Biochemist: The target is the ATP-binding domain of an actinomycete ABC transporter, and the binder is a nanobody, numbered sequentially along its chain.

Target: MAALEIRDLHKHYDDFHALDGANLTVPDGSLYGLLGPNGAGKTTLMKAVTGLRHPTSGHISLFGRPYERRLLTQVGALLESPGLWTQLDAVSHLRIHARLRGVPETRIGEVLSLMNLTEVSTRKVAKYSLGMRWRLGIAIALLGRPRLVVLDEPMNGLDPVGIRDMRATLRALTAAGTTVMVSSHQLAEIAHICDHVGVLVAGRTAYEGPLPGLAVDGDLEQGFFRLLEKAGSAVR

Starting nanobody: QVQLVESGGGLVQPGGRLRLSCAASGFTGSAMALQWYRQSPGTERELVAAIRIVLGSLDYGDSVKGRFTISRDNAKTTVYLEMNSLKPEDTATYYCSAVYKLRQYWGRGTQVTVSS

Backbone model:
């Protein structure tokens, strides 16, 4: 039913409330967009889901079960630009990560093929486009056969060709049965590819549902803008 | 170039069985998923069964669980759908699909008709 459920999630850093009542339901097999302005808590939420941050309060469920560390073997994450060593090739990166995680060597060839990197797998990453580097980062995240993949701002900094290729990658993953959650601060990126959207503003969920339900008078931008203004008034 | 060619459709009585085959060619690496979909006139195409290679698992639509089985041969050139205990509601065009090199490909379909 749901790959990820978040209920009344809070995260405080002293007086700063990075999350202040976040609620999300990510359907299994969906391409889910986490939309919100920079500073809205998107990265904090994703770090909580992936175990990099402990929430102050609230609940997270993965795959229909209450959160526990063992479930993270089924979660792949790329929460920052791919941190790759440009003098190494893709095979070397994948071998290092596979060994650290106890993943069989045969998986390396599989994820290279899945991400369409086989023919460039021995080329130094220095010669990769940014889009190819993102595909390698995703291949690393796929080593453990995750049911959920979480990507923080995956289109940021890409040129138009790179954005097209990233959209194709995200759609292919979900068509193949993987649940994918992507963050963005730009409505246009979400509107092109996502089935469901959660809008986060000032650490709170302002909307969740099918993308068309965000629209006001058929206008997605107007709907998004109204949520931003409403949340600003409420947070005084 | 990727090609998917379905065969094995036909007319069958309720309670009967059929095996659909999908000859898959043009793959130079691993597919992400191999799938069967179906569509009746006036409805949306629905997933029937999948080999989810990315996840290492199988998936079935609720209406066909326990009756249908997806598999592929050892040479990985043919995808099968074994259909048992067929019902009139299973009447549809069945499509083979593959997710490969970041795209989804479709066969032309094969008709299955379950009728008295």
């Amino acid at each position: 039913m749901a790959a990820l459920e978040i209920r009344d999630l809070h995260k405080h850093y002293d007086d700063f409330h990075a999350l202040d009542g976040a609620n999300l339901t990510v359907p299994d097999g969906s391409l889910y967009g986490l939309l919100g302005p920079n500073g809205a808590g998107k990265t904090t939420l994703m770090k909580a889901v992936t175990g990099l941050r402990h929430p102050t309060s609230g609940h997270i469920s993965l795959f229909g079960r209450p959160y526990e560390r063992r479930l993270l073997t089924q979660v792949g994450a790329l929460l920052e630009s791919p941190g790759l060593w440009t003098q190494l090739d893709a095979v070397s990166h994948l071998r290092i990560h596979a060994r650290l995680r106890g993943v069989p060597e045969t998986r390396i060839g599989e994820v290279l093929s899945l991400m369409n990197l086989t023919e460039v797998s021995t080329r130094k990453v220095a010669k990769y486009s940014l889009g190819m580097r993102w595909r390698l980062g995703i291949a690393i995240a796929l080593l453990g056969r995750p049911r959920l993949v979480v990507l923080d701002e995956p289109m940021n900094g890409l040129d138009p060709v790179g954005i097209r290729d990233m959209r194709a990658t995200l759609r292919a993953l979900t068509a193949a049965g993987t649940t994918v959650m992507v963050s963005s601060h730009q409505l246009a990126e979400i509107a092109h590819i996502c089935d469901h959207v959660g809008v986060l503003v000032a650490g709170r969920t302002a909307y969740e549902g099918p993308l068309p339900g965000l629209a006001v008078d058929g206008d997605l931008e107007q709907g998004f803008f109204r949520l931003l203004e409403k949340a600003g008034s409420a947070v005084r | 170039q990727v090609q998917l060619v379905e065969s094995g459709g036909g007319l069958v009585q309720p309670g009967g069985r059929l095996r659909l085959s999908c000859a898959a060619s043009g793959f130079t690496g691993s597919a992400m998923a191999l799938q069967w979909y179906r569509q009746s006139p006036g409805t949306e195409r629905e997933l029937v069964a999948a080999i989810r290679i990315v996840l290492g698992s199988l998936d079935y639509g609720d209406s066909v669980k326990g009756r249908f089985t997806i598999s592929r041969d050892n040479a990985k050139t043919t995808v099968y759908l074994e259909m048992n205990s067929l019902k009139p509601e299973d009447t549809a065009t069945y499509y083979c699909s593959a997710v490969y090199k970041l795209r989804q490909y479709w066969g032309r379909g094969t008709q299955v008709t379950v009728s008295s």

Where is the site?

Structural biologist: It spans target helix residues including S113, L114, A172 and A176, and loop residues such as R145 and G177. All structures and binding effects here come from computation, not experiment.

Biochemist: Binder S30 makes a backbone hydrogen bond to target S113, M32 rests on target L114, A172 and L173, and L55 meets target R147 and G177. What happens with mutations S30M, M32N and L55F?

Structural biologist: Binding probably deteriorates sharply, and no reliable pose emerges. Polar asparagine may suit that hydrophobic patch poorly, though the three effects cannot be separated.

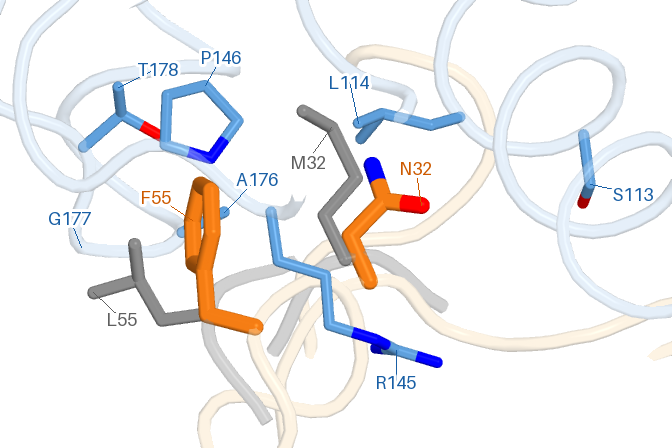
L55F and M32N near target L114, R145 and A176, with old side chains gray, new ones orange and target residues blue. These views use one predicted model apiece and draw its polar contacts as dashes; only those that persist from model to model count as bonds in the text.

Biochemist: Binder G29 grazes target S113, and G56 grazes target R145. Do G29R and G56S reduce affinity?

Structural biologist: Yes, predicted affinity falls steeply. Both contacts stay marginal. Binder M32 gains target A176, but K101 loses target N116, and the backbone hydrogen bonds from binder S30 and I53 disappear. The substitutions may distort the loops.

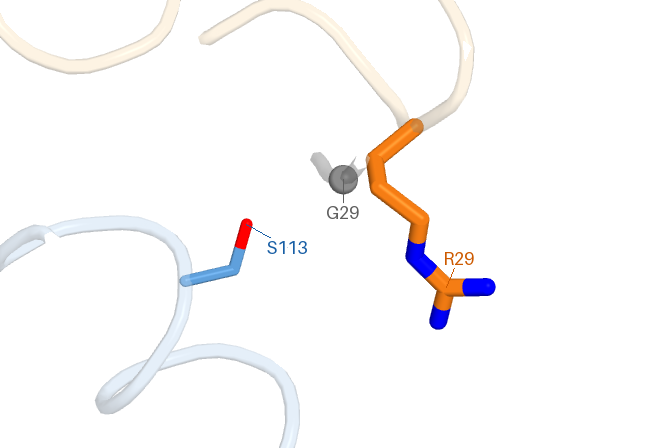
G29R beside target S113.

Biochemist: Binder R52 brushes target A176 and G177, and Q104 brushes target A175. Does the R52I, Q104L candidate bind more tightly or more loosely than the start?

Structural biologist: Far more loosely, by prediction, with no dependable placement. Such faint original contacts do not explain the drop.

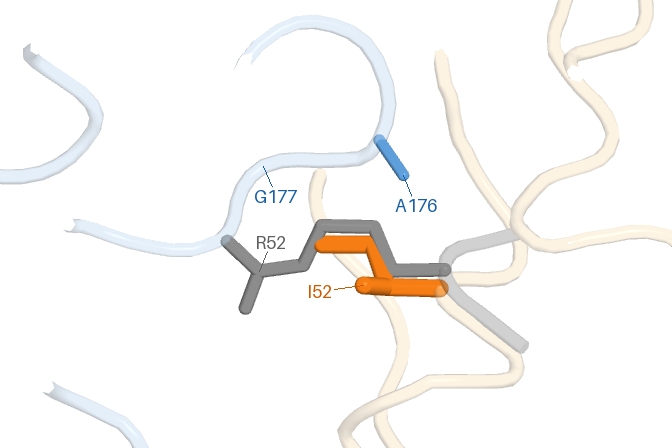
R52I near target A176 and G177.

Biochemist: Binder S30 bonds to target S113, G56 skims target R145, and K101 lies against target N116. What happens with S30L, G56D and K101R?

Structural biologist: Binding probably improves, making this the current lead. Binder L30 keeps the backbone bond and adds packing against target E110 and L114. D56 settles against target R145 and V54 against target A176, while R101 only grazes target N116 and M32 loses target L173. Leucine's nonpolar surface and aspartate's negative charge near arginine may both help.

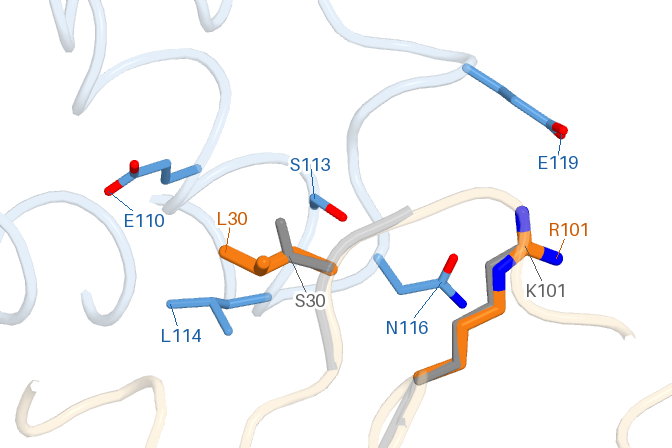
S30L and K101R with target E110, S113, L114 and N116.

Biochemist: Binder A31 scarcely reaches target L114, and I53 makes a backbone hydrogen bond to target R145. Do A31G and I53L reduce the current lead's affinity?

Structural biologist: Yes, modelled affinity drops greatly, and the pose is uncertain. Adding a flexible glycine and removing isoleucine's beta branch might loosen the loops.

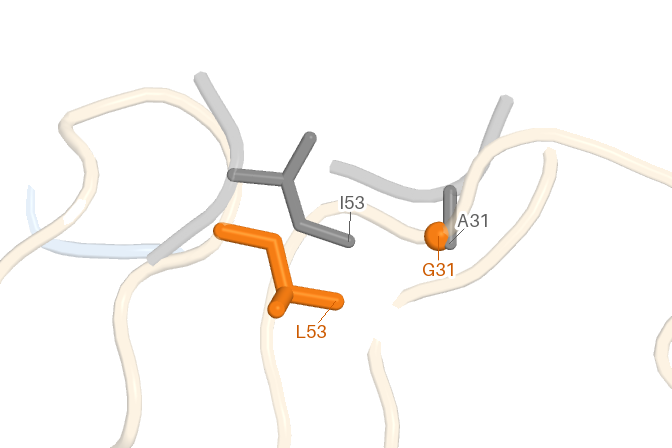
I53L and A31G, with no target residue near enough to draw.

Biochemist: Binder Q35 hydrogen-bonds to the backbone of target A175, D56 contacts target R145, and R101 sits by target N116. Is binding tighter or looser with Q35Y, D56F and R101H?

Structural biologist: Much looser than the current lead, as computed. Each replacement engages the same partner, and binder M32 regains target L173, but I53 loses its bond to target R145. That loss, or removing the neighboring negative charge, may be responsible.

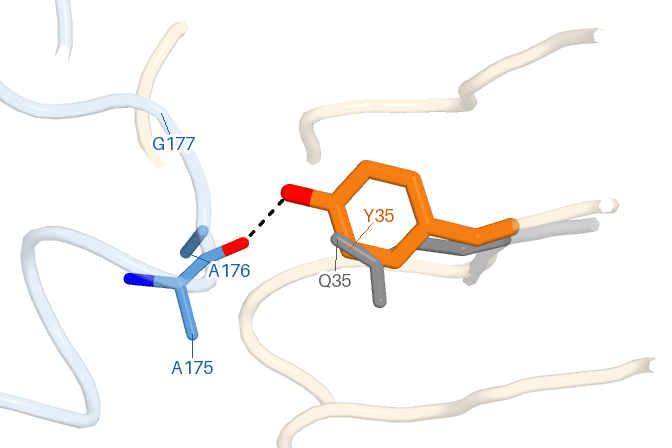
Q35Y beside target A175, A176 and G177.

Biochemist: Binder L34 has no consistent target contact, while V54 rests on target A176. What do L34W and V54L do?

Structural biologist: Binding is predicted to improve, so both join the current lead. Binder L54 spans target L142 and A176, and M32 recovers target L173, although L102 loses target A172. The longer leucine plausibly fills hydrophobic space. Binder W34 makes no lasting contact but could contribute indirectly.

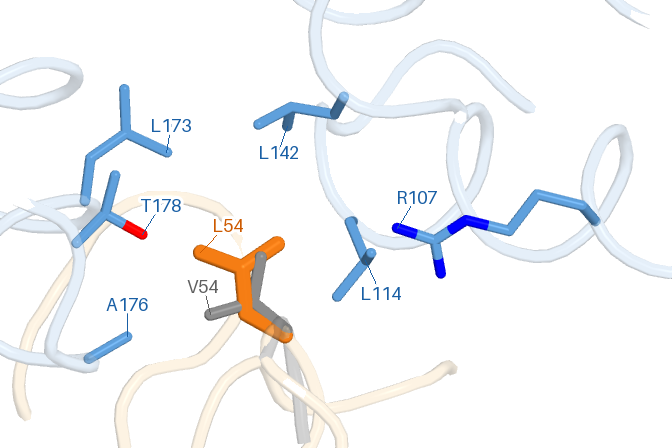
V54L among target L114, L142, L173 and A176.

Biochemist: Binder A31 grazes target L114, and V99 covers target A172, A175 and A176. Do A31F and V99F reduce affinity?

Structural biologist: Yes, predicted affinity decreases. Binder F31 gains nothing, and F99 trades target A176 for R171. Despite added packing from binder L30 and R52, A33 shifts from target A176 to A175, and binder Q35 loses its hydrogen bond. The extra bulk may nudge the nanobody along this helix.

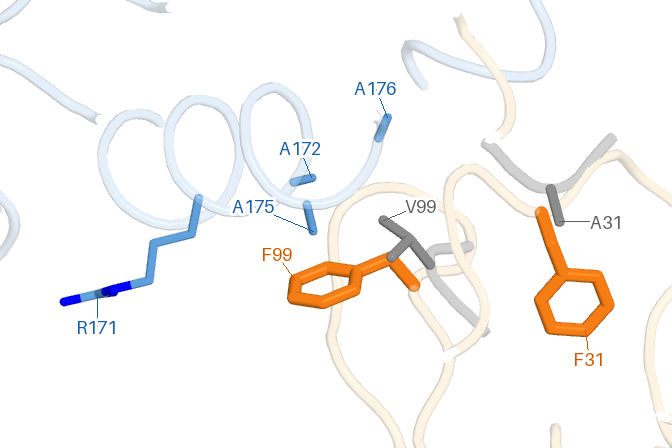
V99F and A31F with target R171, A172, A175 and A176.

Biochemist: Binder A31 lies near target L114, A33 touches target A176, and L54 bridges target L142 and A176. Does a candidate with A31V, A33I and L54T hold more tightly or more loosely?

Structural biologist: Far more loosely, the prediction says, without a convincing pose. Isoleucine may crowd the helix, while threonine offers less nonpolar reach than leucine.

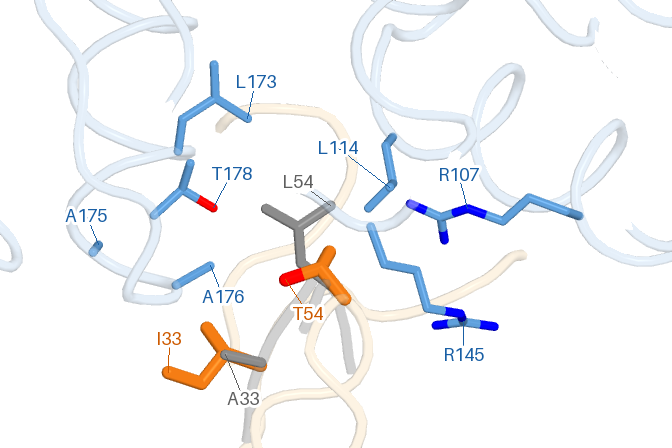
L54T and A33I near target L114, L173 and A176.

Biochemist: Binder A31 skims target L114, R52 skims target A176 and G177, and L55 leans on target G177. What happens with A31L, R52N and L55Y?

Structural biologist: Binding probably deteriorates badly. The complex is too uncertain for contacts to explain why.

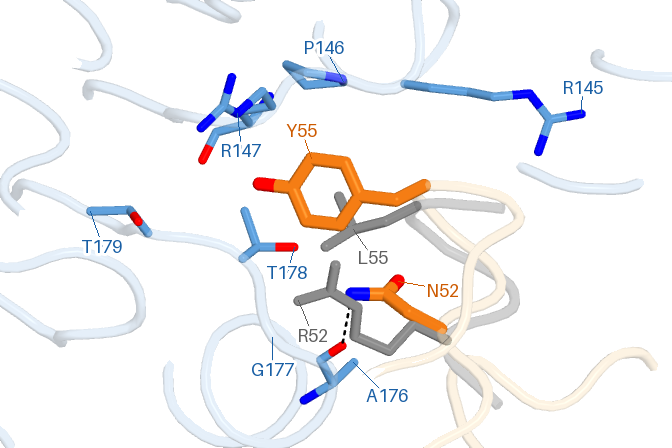
L55Y and R52N near target R147, A176 and G177.

Biochemist: Binder R52 has those light contacts, and L54 sits against target L142 and A176. Do R52Y and L54A reduce affinity?

Structural biologist: Yes, affinity is expected to decline. Binder Y52 presses against target A176 and G177, and L102 regains target A172, but A54 merely brushes target R107, L114 and R145. Alanine probably leaves a gap that those gains cannot offset.

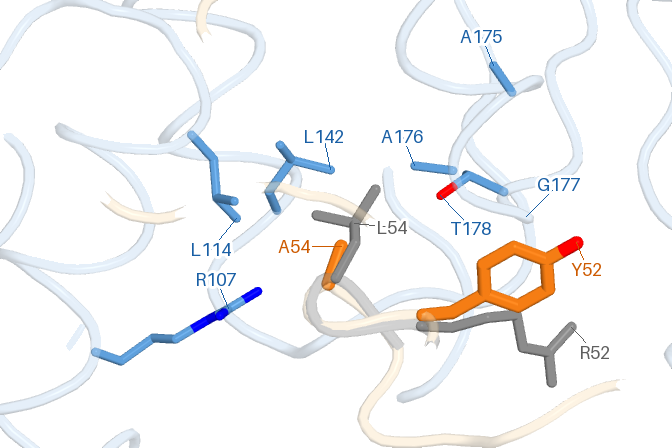
L54A and R52Y with target L142, A176 and G177.

Biochemist: Binder M32 nestles among target L114, A172, L173 and A176, and binder A33 shares target A176. Is binding tighter or looser with M32Y and A33I?

Structural biologist: Much looser in the prediction, with no trustworthy pose. Enlarging two adjacent residues may overcrowd a close fit.

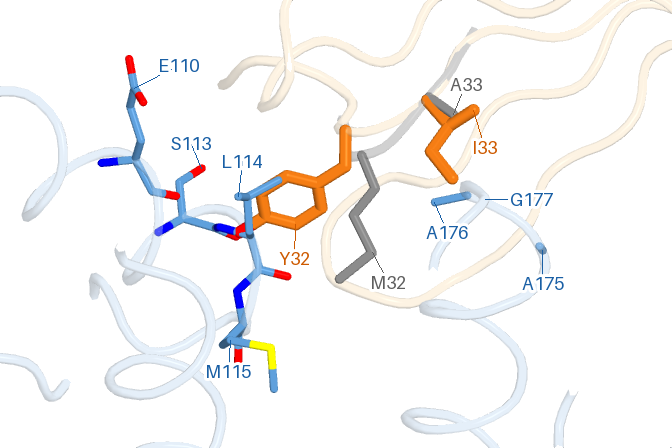
M32Y and A33I overlaid on the earlier design's pose, near target L114, M115 and A176.

Biochemist: Binder L30 contacts target E110, S113 and L114, while binder M32 and L54 cover the patch around target L142, L173 and A176. What happens with L30I, M32F and L54F?

Structural biologist: Predicted binding deteriorates greatly. Binder I30 loses target L114, F32 keeps methionine's partners, and F54 leaves target A176 for L114, R145 and P146, retaining L142. Binder R101 even gains a salt bridge to target E119. Rigid rings may fit less comfortably, but the contacts alone do not explain so large a loss.

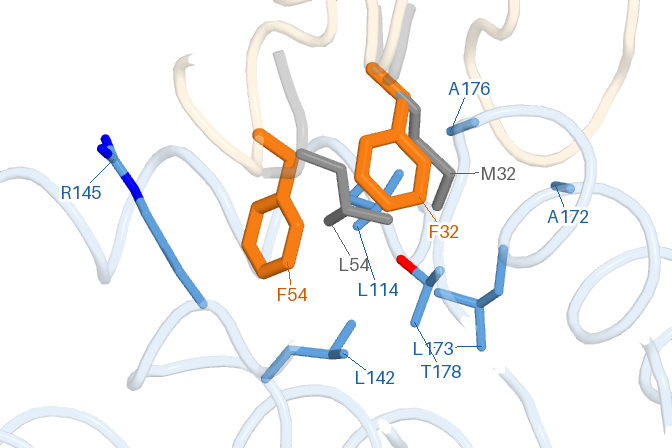
L54F and M32F among target L114, L142, R145 and L173.

Biochemist: Binder R52 lightly touches target A176 and G177, and L55 rests on the latter. Do R52S and L55E reduce affinity?

Structural biologist: Yes, computed affinity plunges, and no clear pose emerges. Glutamate may be costly to strip of water there, or arginine may have an unseen structural role.

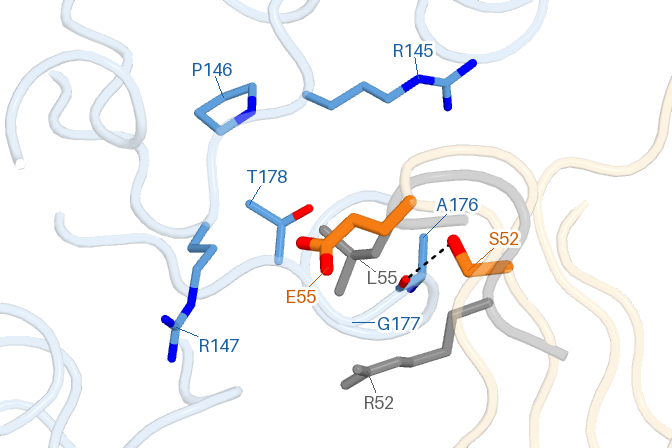
L55E and R52S near target R147, A176 and G177.

Biochemist: Binder M32 and L54 together cover target L114, L142, A172, L173 and A176. Is binding tighter or looser with M32W and L54W?

Structural biologist: Far looser than the current lead, as modelled. Binder W32 adds target M115 and L142 but loses A172. Binder W54 packs broadly and hydrogen-bonds to target R145 and T178, while R101 loses target N116. The bulky rings may impose strain that outweighs their extra contacts.

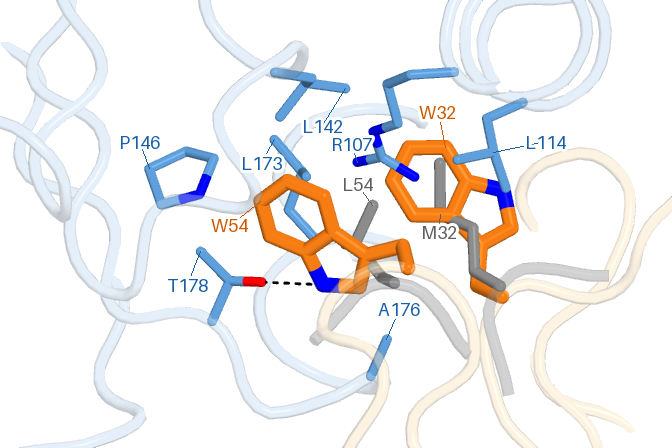
L54W and M32W among target L114, L142, L173 and T178.

Biochemist: Which design is best overall?

Structural biologist: The one carrying S30L, L34W, V54L, G56D and K101R. It is predicted to bind far better than the start, with a confidently modelled interface.

Final nanobody: QVQLVESGGGLVQPGGRLRLSCAASGFTGLAMAWQWYRQSPGTERELVAAIRILLDSLDYGDSVKGRFTISRDNAKTTVYLEMNSLKPEDTATYYCSAVYRLRQYWGRGTQVTVSS

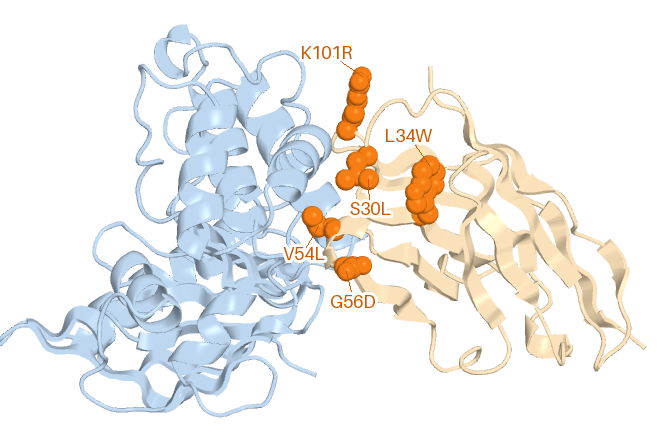
The final complex, with the target pale blue, the binder pale orange and mutated side chains as orange spheres.

Biochemist: What does this target want from a binder?

Structural biologist: The predictions favor medium-sized, nonaromatic hydrophobic side chains at binder L30, M32 and L54, covering target L114, L142, L173 and A176. They also favor compact binder A33 and V99 against the helix, Q35 bonding to target A175, and intact backbone bonds to target S113 and R145. Around these, binder L55 meets target G177, acidic D56 meets target R145, and R101 and L102 meet target N116.

They disfavor aromatic rings at binder positions 32 and 54, small or polar residues in that patch, and extra bulk at 33 or 99. Every candidate altering binder A31, R52 or L55 also fares worse. Because the mutations always come in groups, each single-position preference remains an inference.